Q: The target is PTS lactose/cellobiose transporter subunit IIA from Collinsella. The site is a helical surface where hydrophobic side chains lie among charged and polar ones. How does a minibinder bury the greasy parts while still giving the polar groups partners?

The target sequence is: MTDEEVVMNLIVPAGTAKSAAIESIAAARKHDFERAEQLLAKADAAIVDAHEHQSESIRAVLNGEEDSGVSLIMVHGQDHLMNAITTIDLARQIVGLLHELSE

The starting binder is: SNNHDKLTKAGSRRVFRIFRQMRDLYRKIKRIRDANGGKSVSDDPRVIELNGPLARLAAQLRRLLRREGFSRRAADEITDGILVAAMLAAQ

This is the structural model for those sequences.
């Protein structure tokens, strides 16, 4: 995975997803559950996009088009992706709880 | 809005240009560290002088992301991640 691919395909979409997930909680606290669900969907879509680009990078390494092995920049990009995934999972639970309590 | 959370093609080129500028400053730090036997150079005046330019590049990147439609939270998160990525790419 090139440095550009880490930046554009992991770090940027992970930041987008994490931000949207946190914003969904804020929307749910204001009882705007339609907006909260839209923001969770946005977060989910950003993570799917990052996963597809990661699969493309793995194929490039296997085809000899990139260096093999694990670089520190790729580890850093994966940390951001995993952090975003965890944030989405927790945000979904919090939004669901807030919705149940508002009923 | 929902359509402002992806970079335009021009925005992507600008983001990566800022990333390379950050990386080049970190490469200067690495060269100074290598000349010091790999030991810390955080107190070296030549390294301290690079804090201003790095901060200005980070501010420039945050503004660019905000103009591209990213929220303040997303712009901060992405900029901090890119700064670290640039440092790692310099090694």
């Amino acid at each position: 995975m090139t440095d550009e691919e880490v930046v554009m395909n992991l770090i940027v979409p992970a930041g987008t997803a994490k931000s949207a997930a946190i914003e969904s909680i804020a929307a749910a606290r204001k009882h705007d559950f339609e907006r909260a669900e839209q923001l969770l969907a946005k977060a989910d879509a950003a993570i799917v996009d990052a996963h597809e680009h990661q699969s493309e990078s793995i194929r490039a390494v296997l085809n000899g088009e990139e260096d093999s092995g694990v670089s520190l920049i790729m580890v850093h990009g994966q940390d951001h992706l995993m952090n975003a995934i965890t944030t989405i999972d927790l945000a979904r639970q919090i939004v669901g709880l807030l919705h149940e309590l508002s009923e | 809005s929902n359509n402002h959370d992806k970079l335009t093609k021009a925005g992507s080129r600008r983001v990566f240009r800022i990333f390379r500028q950050m990386r080049d400053l970190y490469r200067k730090i690495k060269r100074i560290r290598d000349a010091n036997g790999g030991k810390s150079v955080s107190d070296d005046p030549r390294v301290i002088e690079l804090n201003g330019p790095l901060a200005r590049l980070a501010a420039q990147l945050r503004r660019l992301l905000r103009r591209e439609g990213f929220s303040r939270r997303a712009a901060d998160e992405i900029t901090d991640g890119i700064l670290v990525a640039a440092m790692l790419a310099a090694q």

A: Every structure and outcome here comes from a structure prediction model, not from binding measurements. The binder's helix 1 meets target D3, E4, V7 and M8. Its helix 3 runs from target S19 past G15 and V7 to L72, I73 and H76, while its loops reach target V12, E23 and K42. Each mutation is made in the working design, meaning the best so far.

Q: What does I82V do?

A: Binder I82, in helix 3, rests against target V7. With valine, predicted affinity is lower. The shorter side chain only grazes target V7 and I11, and binder D5 loses its salt bridge to target K42. Removing one carbon probably loosens the hydrophobic fit, and I82 stays.

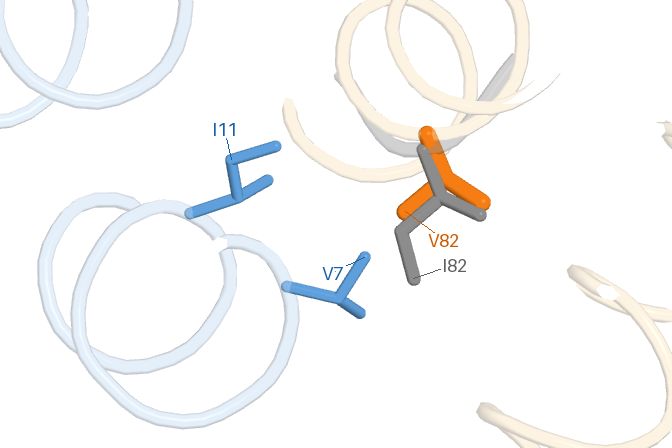
I82V beside target V7 and I11, with the old side chain gray, the new one orange and target residues blue. Throughout, dashed lines are the polar contacts of just the one model drawn; the text goes by what most predictions agree on, which may be fewer bonds.

Q: And A85G, a turn further along that helix?

A: Binder A85 lies against target I73. Glycine brings a predicted gain, so A85G enters the working design. The G85 backbone hydrogen-bonds to target H76, although binder L88 loses contact with target I73. Glycine usually costs helix stability, but dropping the methyl group may let the backbone approach the histidine more closely.

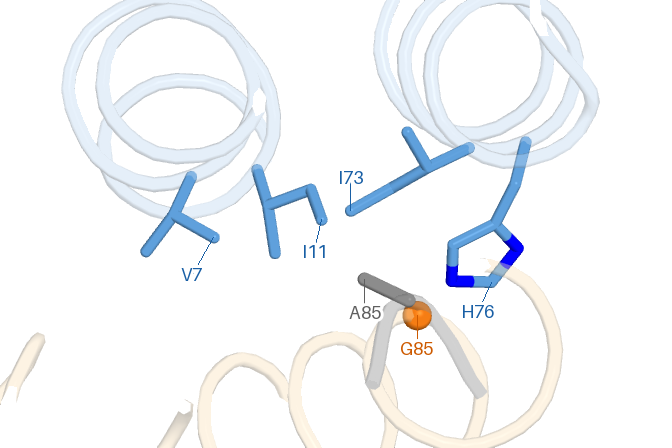
A85G with target V7, I11, I73 and H76.

Q: How does A74Q fare?

A: Binder A74, early in helix 3, makes a backbone hydrogen bond to target S19. The predicted loss is large, and the binder can no longer be placed reliably on the target. Where the backbone comes this close, there is probably too little room for glutamine.

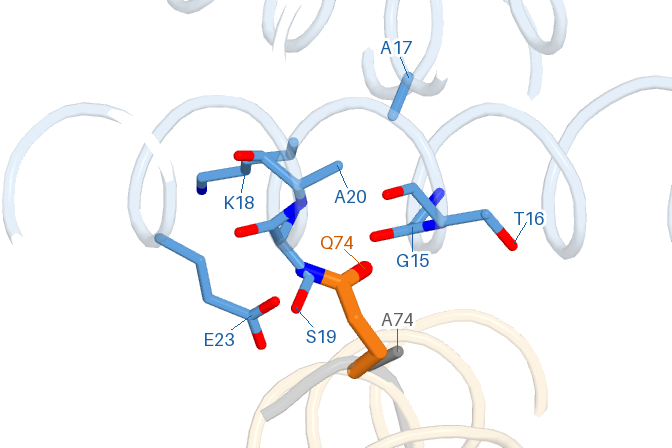
A74Q laid onto the earlier design's pose, near target G15, K18 and S19.

Q: What about F70P?

A: Binder F70, in the loop before helix 3, covers target V12. Predicted affinity is much lower with proline, which keeps no steady hold on the target. Binder L7 also leaves target V12, and a salt bridge from binder K6 to target D49 disappears. Losing the ring likely uncovers a hydrophobic patch, and proline may reshape the loop too.

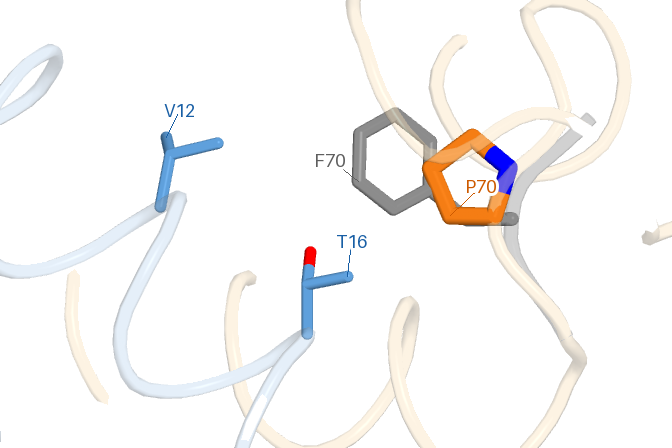
F70P with target V12 and T16.

Q: Next door, what happens with S71A?

A: Binder S71 hydrogen-bonds from the loop to target S19 and E23. Predicted affinity is about the same, and serine stays. Alanine gives up both bonds and just brushes target S19. Such bonds may be worth little overall, since water can satisfy the same groups.

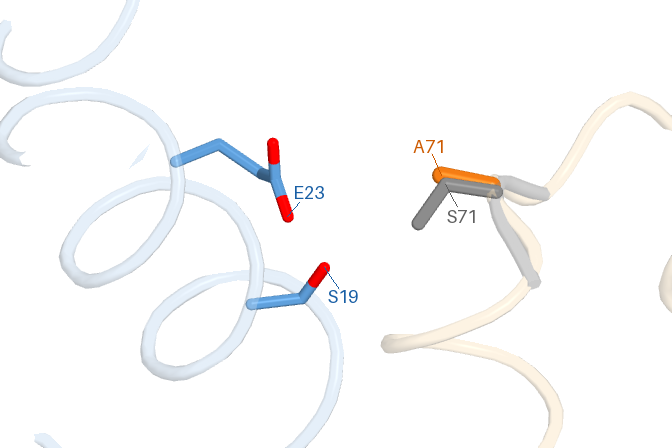
S71A with target S19 and E23.

Q: How does the design with I82P come out?

A: This replaces the isoleucine lying against target V7. It gives a large predicted loss, leaving the binder's placement uncertain. Proline lacks the amide hydrogen a helix needs, so it probably distorts helix 3 as well as removing the isoleucine's packing.

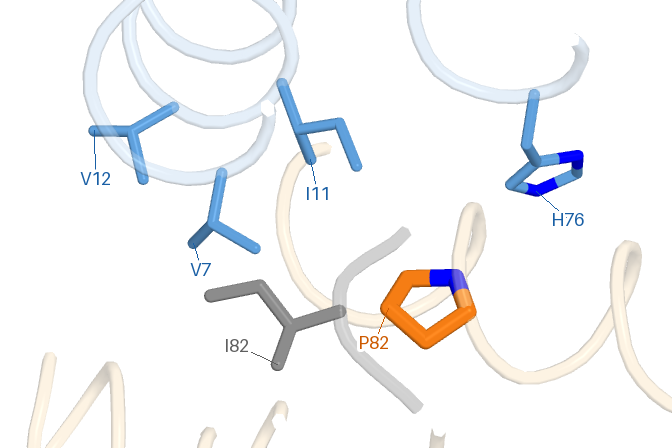
I82P with target V7, I11, V12 and H76.

Q: Over in helix 1, what does F16H do?

A: In the working design, binder F16 touches target D3 and E4. Histidine leaves predicted affinity essentially unchanged and is not kept. It contacts target E4 and M8, and binder R23 gains a salt bridge to target D3. Binder L7 shifts from target V12 to M8, while binder S12 loses that methionine. These exchanges may roughly cancel.

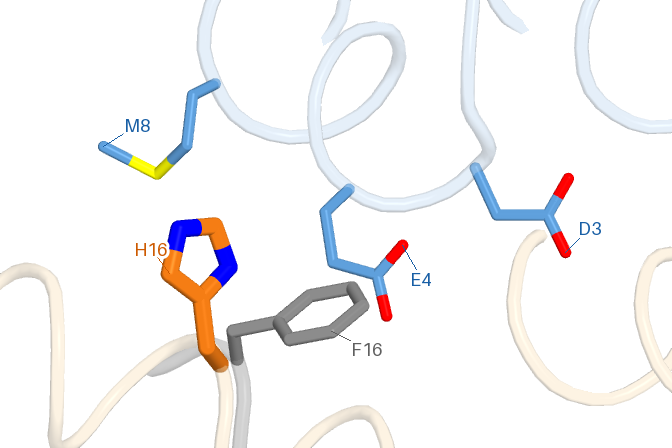
F16H with target D3, E4 and M8.

Q: And I78Y?

A: Binder I78, in helix 3, sits against target V12 and G15. Predicted affinity is far lower, and no dependable arrangement of the complex emerges. Target G15 has no side chain, which lets a helix come close, and tyrosine is probably too bulky for that narrow gap.

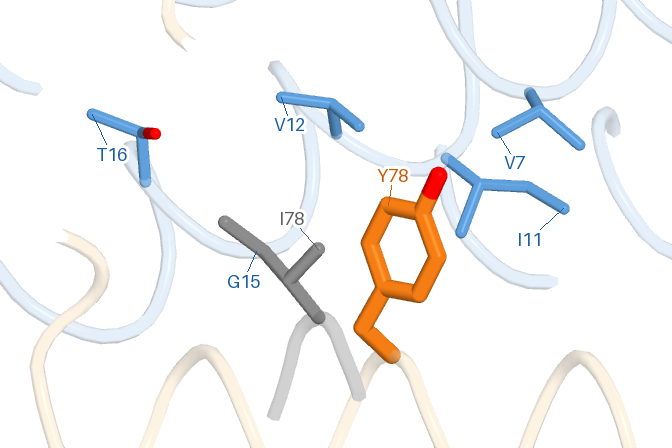
I78Y with target I11, V12, G15 and T16.

Q: What comes of A89I?

A: Binder A89, late in helix 3, only skims target D3 and I73. The result is a predicted loss, even though isoleucine makes fuller contact with both. Binder L7 and F16 gain target M8, but binder V15 loses it, L7 leaves target V12, and binder K6 loses its salt bridge to target D49. The added bulk may nudge the binder into a poorer overall fit.

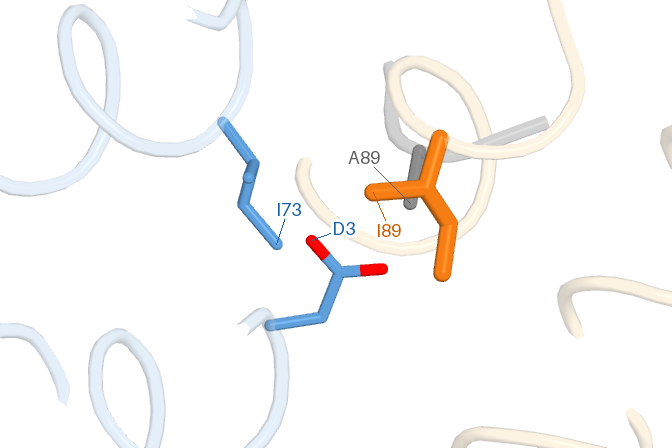
A89I with target D3 and I73.

Q: What about N3T, near the binder's amino terminus?

A: Binder N3, a loop residue, leans on target K42. There is no appreciable predicted change, so asparagine remains. Threonine makes only a glancing contact with that lysine, suggesting that this peripheral contact contributes little.

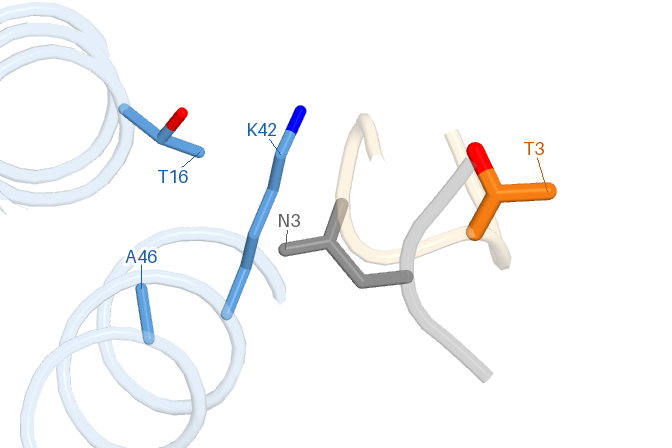
N3T with target T16, K42 and A46.

Q: How does I82W fare?

A: Again the binder gives up the isoleucine that meets target V7. Predicted affinity is much lower, with no trustworthy placement of the binder. Tryptophan probably overfills the space. Taken with valine and proline, this suggests a position that needs a helix-compatible side chain of closely matched size.

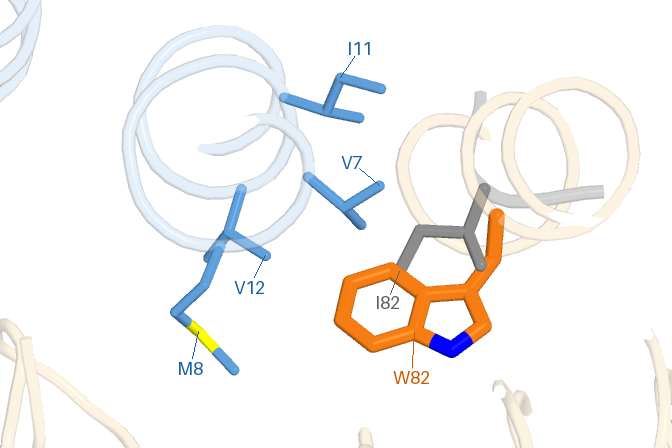
I82W with target V7, M8, I11 and V12.

Q: What happens with I78F?

A: Phenylalanine replaces the isoleucine over target V12 and G15. A large predicted loss follows, and the binding geometry becomes uncertain. Since phenylalanine lacks tyrosine's hydroxyl, the ring itself is the likely trouble in both designs.

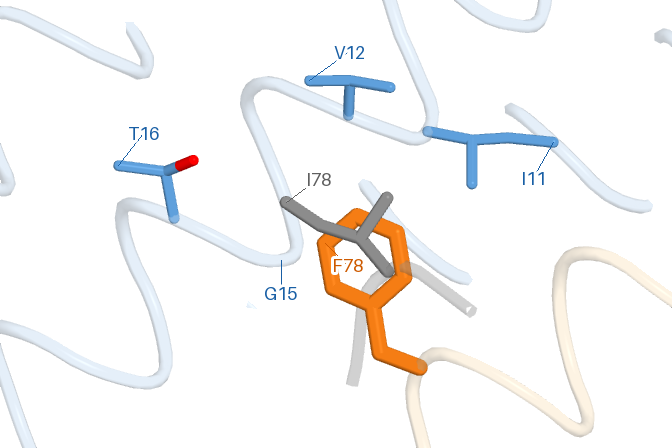
I78F with target I11, V12, G15 and T16.

Q: And F70I?

A: This swaps the loop's ring on target V12 for a branched hydrophobic side chain. Predicted affinity is far lower. Isoleucine finds no lasting target contact, and binder L7, S12 and S71 lose their contacts with target V12, M8 and E23, respectively. With proline also costly, the position seems to need phenylalanine's reach and shape, beyond simple hydrophobicity.

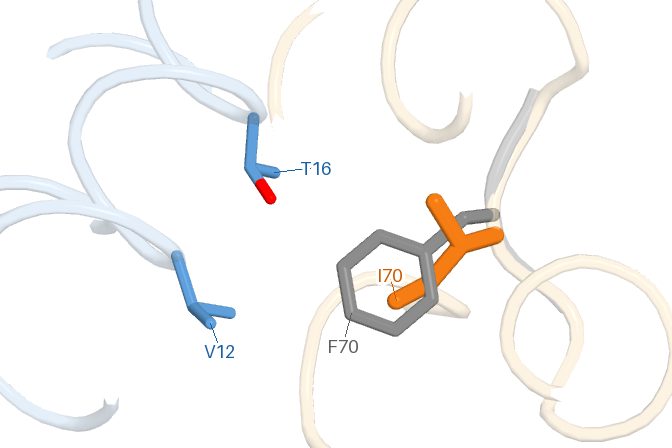
F70I with target V12 and T16.

Q: What does L88F do?

A: Binder L88, in helix 3, currently touches target L72 and H76. Predicted affinity holds about level, so leucine stays. Phenylalanine keeps both contacts and adds target I73. Binder A89 and Q91 reach target I73 and L72, respectively, and binder R23 pairs with target D3, while binder K6 loses target D49. There appears to be room for a ring here, but the added contacts bring no clear benefit.

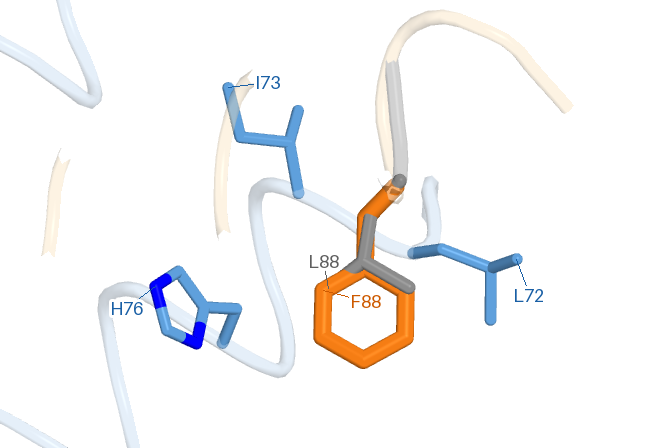
L88F with target L72, I73 and H76.

Q: How about F19E?

A: Binder F19, in helix 1, spans target D3, V7 and I73. Glutamate causes a large predicted loss, and the model cannot settle on a binding arrangement. It probably puts a negative charge against hydrophobic side chains and beside the acidic target D3, while removing the ring's packing.

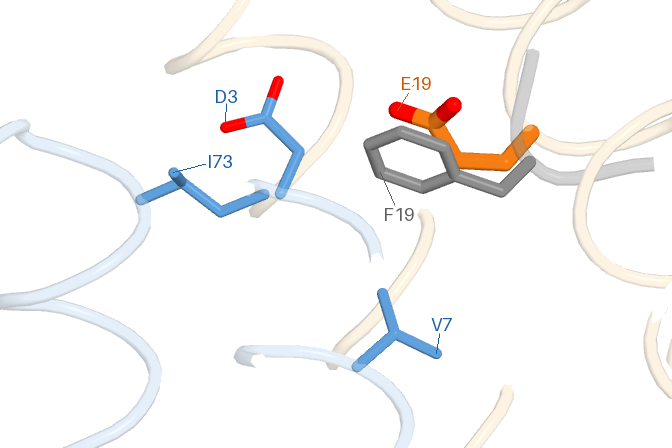
F19E with target D3, V7 and I73.

Q: What is the outcome for I78W?

A: The isoleucine against target V12 and G15 becomes tryptophan. Predicted affinity is much lower, with no reliable fit to the target. All three aromatic replacements behave alike, which supports the idea of a space too tight for rings.

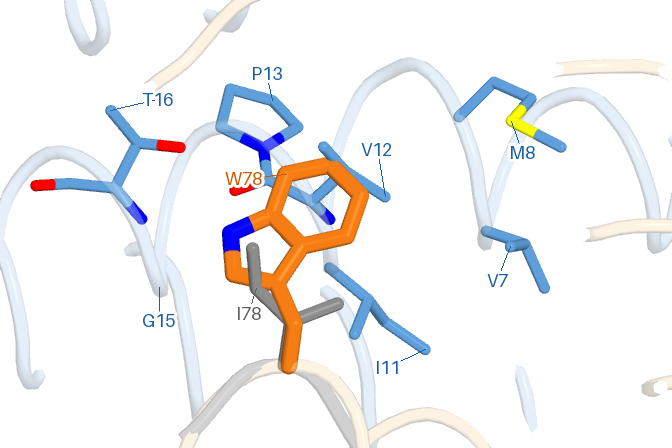
I78W laid onto the earlier design's pose, near target I11, V12, G15 and T16.

Q: And F16L?

A: Binder F16 has its ring against target D3 and E4. Predicted affinity is higher with leucine, and F16L joins A85G in the working design. L16 contacts target E4, V7 and M8. Target E4 also gains a contact with binder F19 and a salt bridge with binder R20. Binder L7 moves from target V12 to M8, while binder S12 and V15 loosen their hold on that methionine. Leucine probably suits the hydrophobic V7 and M8 patch better than either ring, since neither phenylalanine nor histidine settles against target V7.

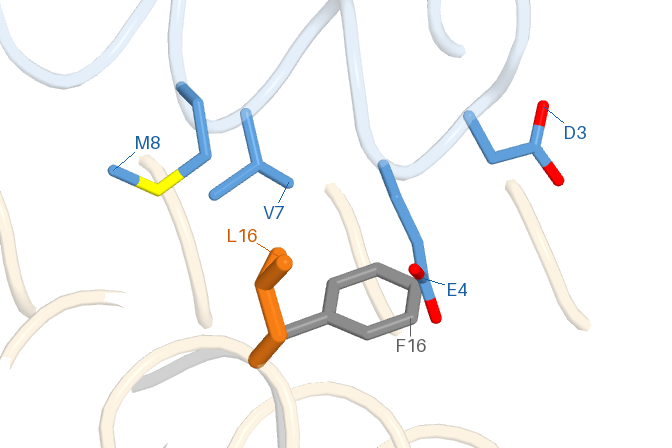
F16L with target D3, E4, V7 and M8.

Q: What does S40D do?

A: Binder S40 lies in a loop with no consistent target contact. Predicted affinity is effectively unchanged, and serine is retained. Aspartate does not engage the target either, so the new charge is probably too remote to matter.

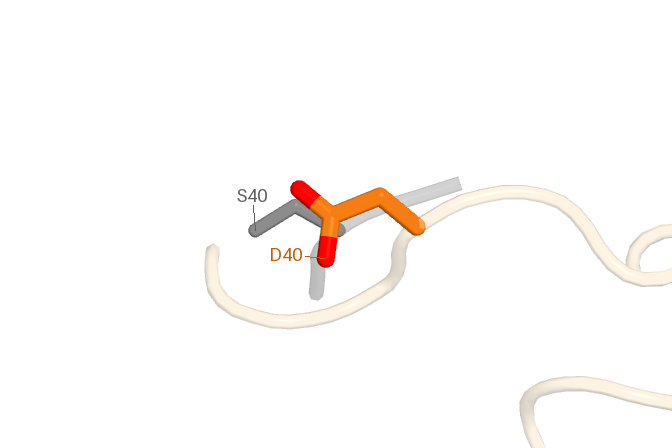
S40D, with no target residue close enough to be drawn.

Q: How does V15Y fare?

A: Binder V15, in helix 1, now makes only light contact with target V7 and M8. Tyrosine gives a large predicted loss, and the binder's position becomes unreliable. Light contact need not mean spare room: the ring may collide with the target or disturb the binder's own packing.

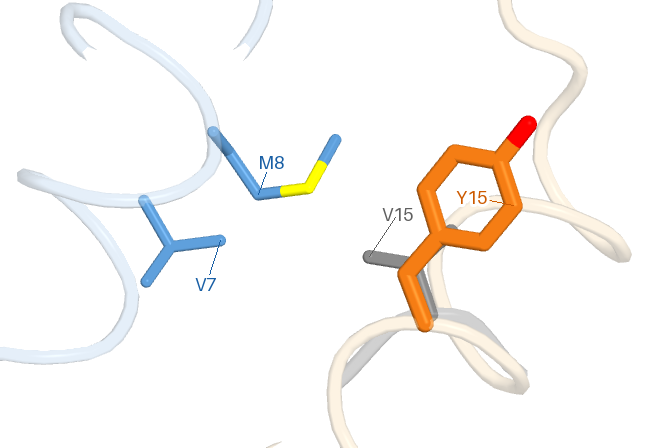
V15Y with target V7 and M8.

Q: Which design is best overall?

A: It is A85G+F16L, with a large predicted gain over the start and a confidently modelled interface. Its sequence is: SNNHDKLTKAGSRRVLRIFRQMRDLYRKIKRIRDANGGKSVSDDPRVIELNGPLARLAAQLRRLLRREGFSRRAADEITDGILVGAMLAAQ

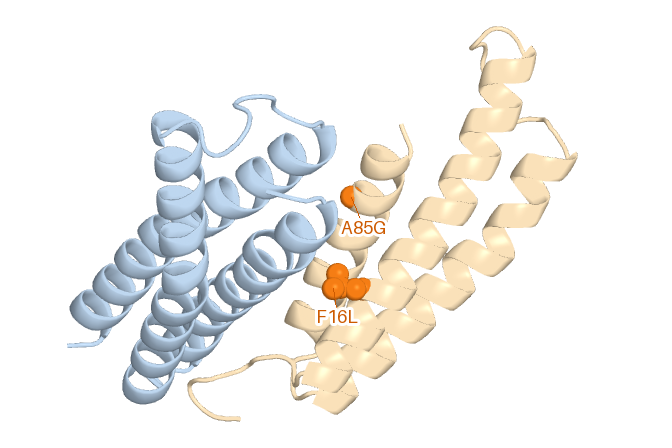
The final complex, with the target pale blue, the binder pale orange and the changes from A85G+F16L as orange spheres.

Q: So what does this target want from a binder?

A: The predictions favor closely fitted hydrophobic contacts along target V7, M8, V12 and G15. In binder helix 3, that means isoleucine at 78 and 82, with small residues where the backbone approaches the target: alanine at 74 by target S19, and glycine at 85 by target H76. They also favor leucine at binder 16, and phenylalanine at 19 against target V7 and I73 and at 70 over target V12.

Salt bridges to target E4, K18 and K42 border this core, though no mutation isolates their value. Binder positions 3, 40, 71 and 88 tolerate the substitutions tried. The predictions argue against aromatic rings at 78, added bulk at 15, 74, 82 or 89, valine or proline at 82, a negative charge at 19, and removing the ring at 70.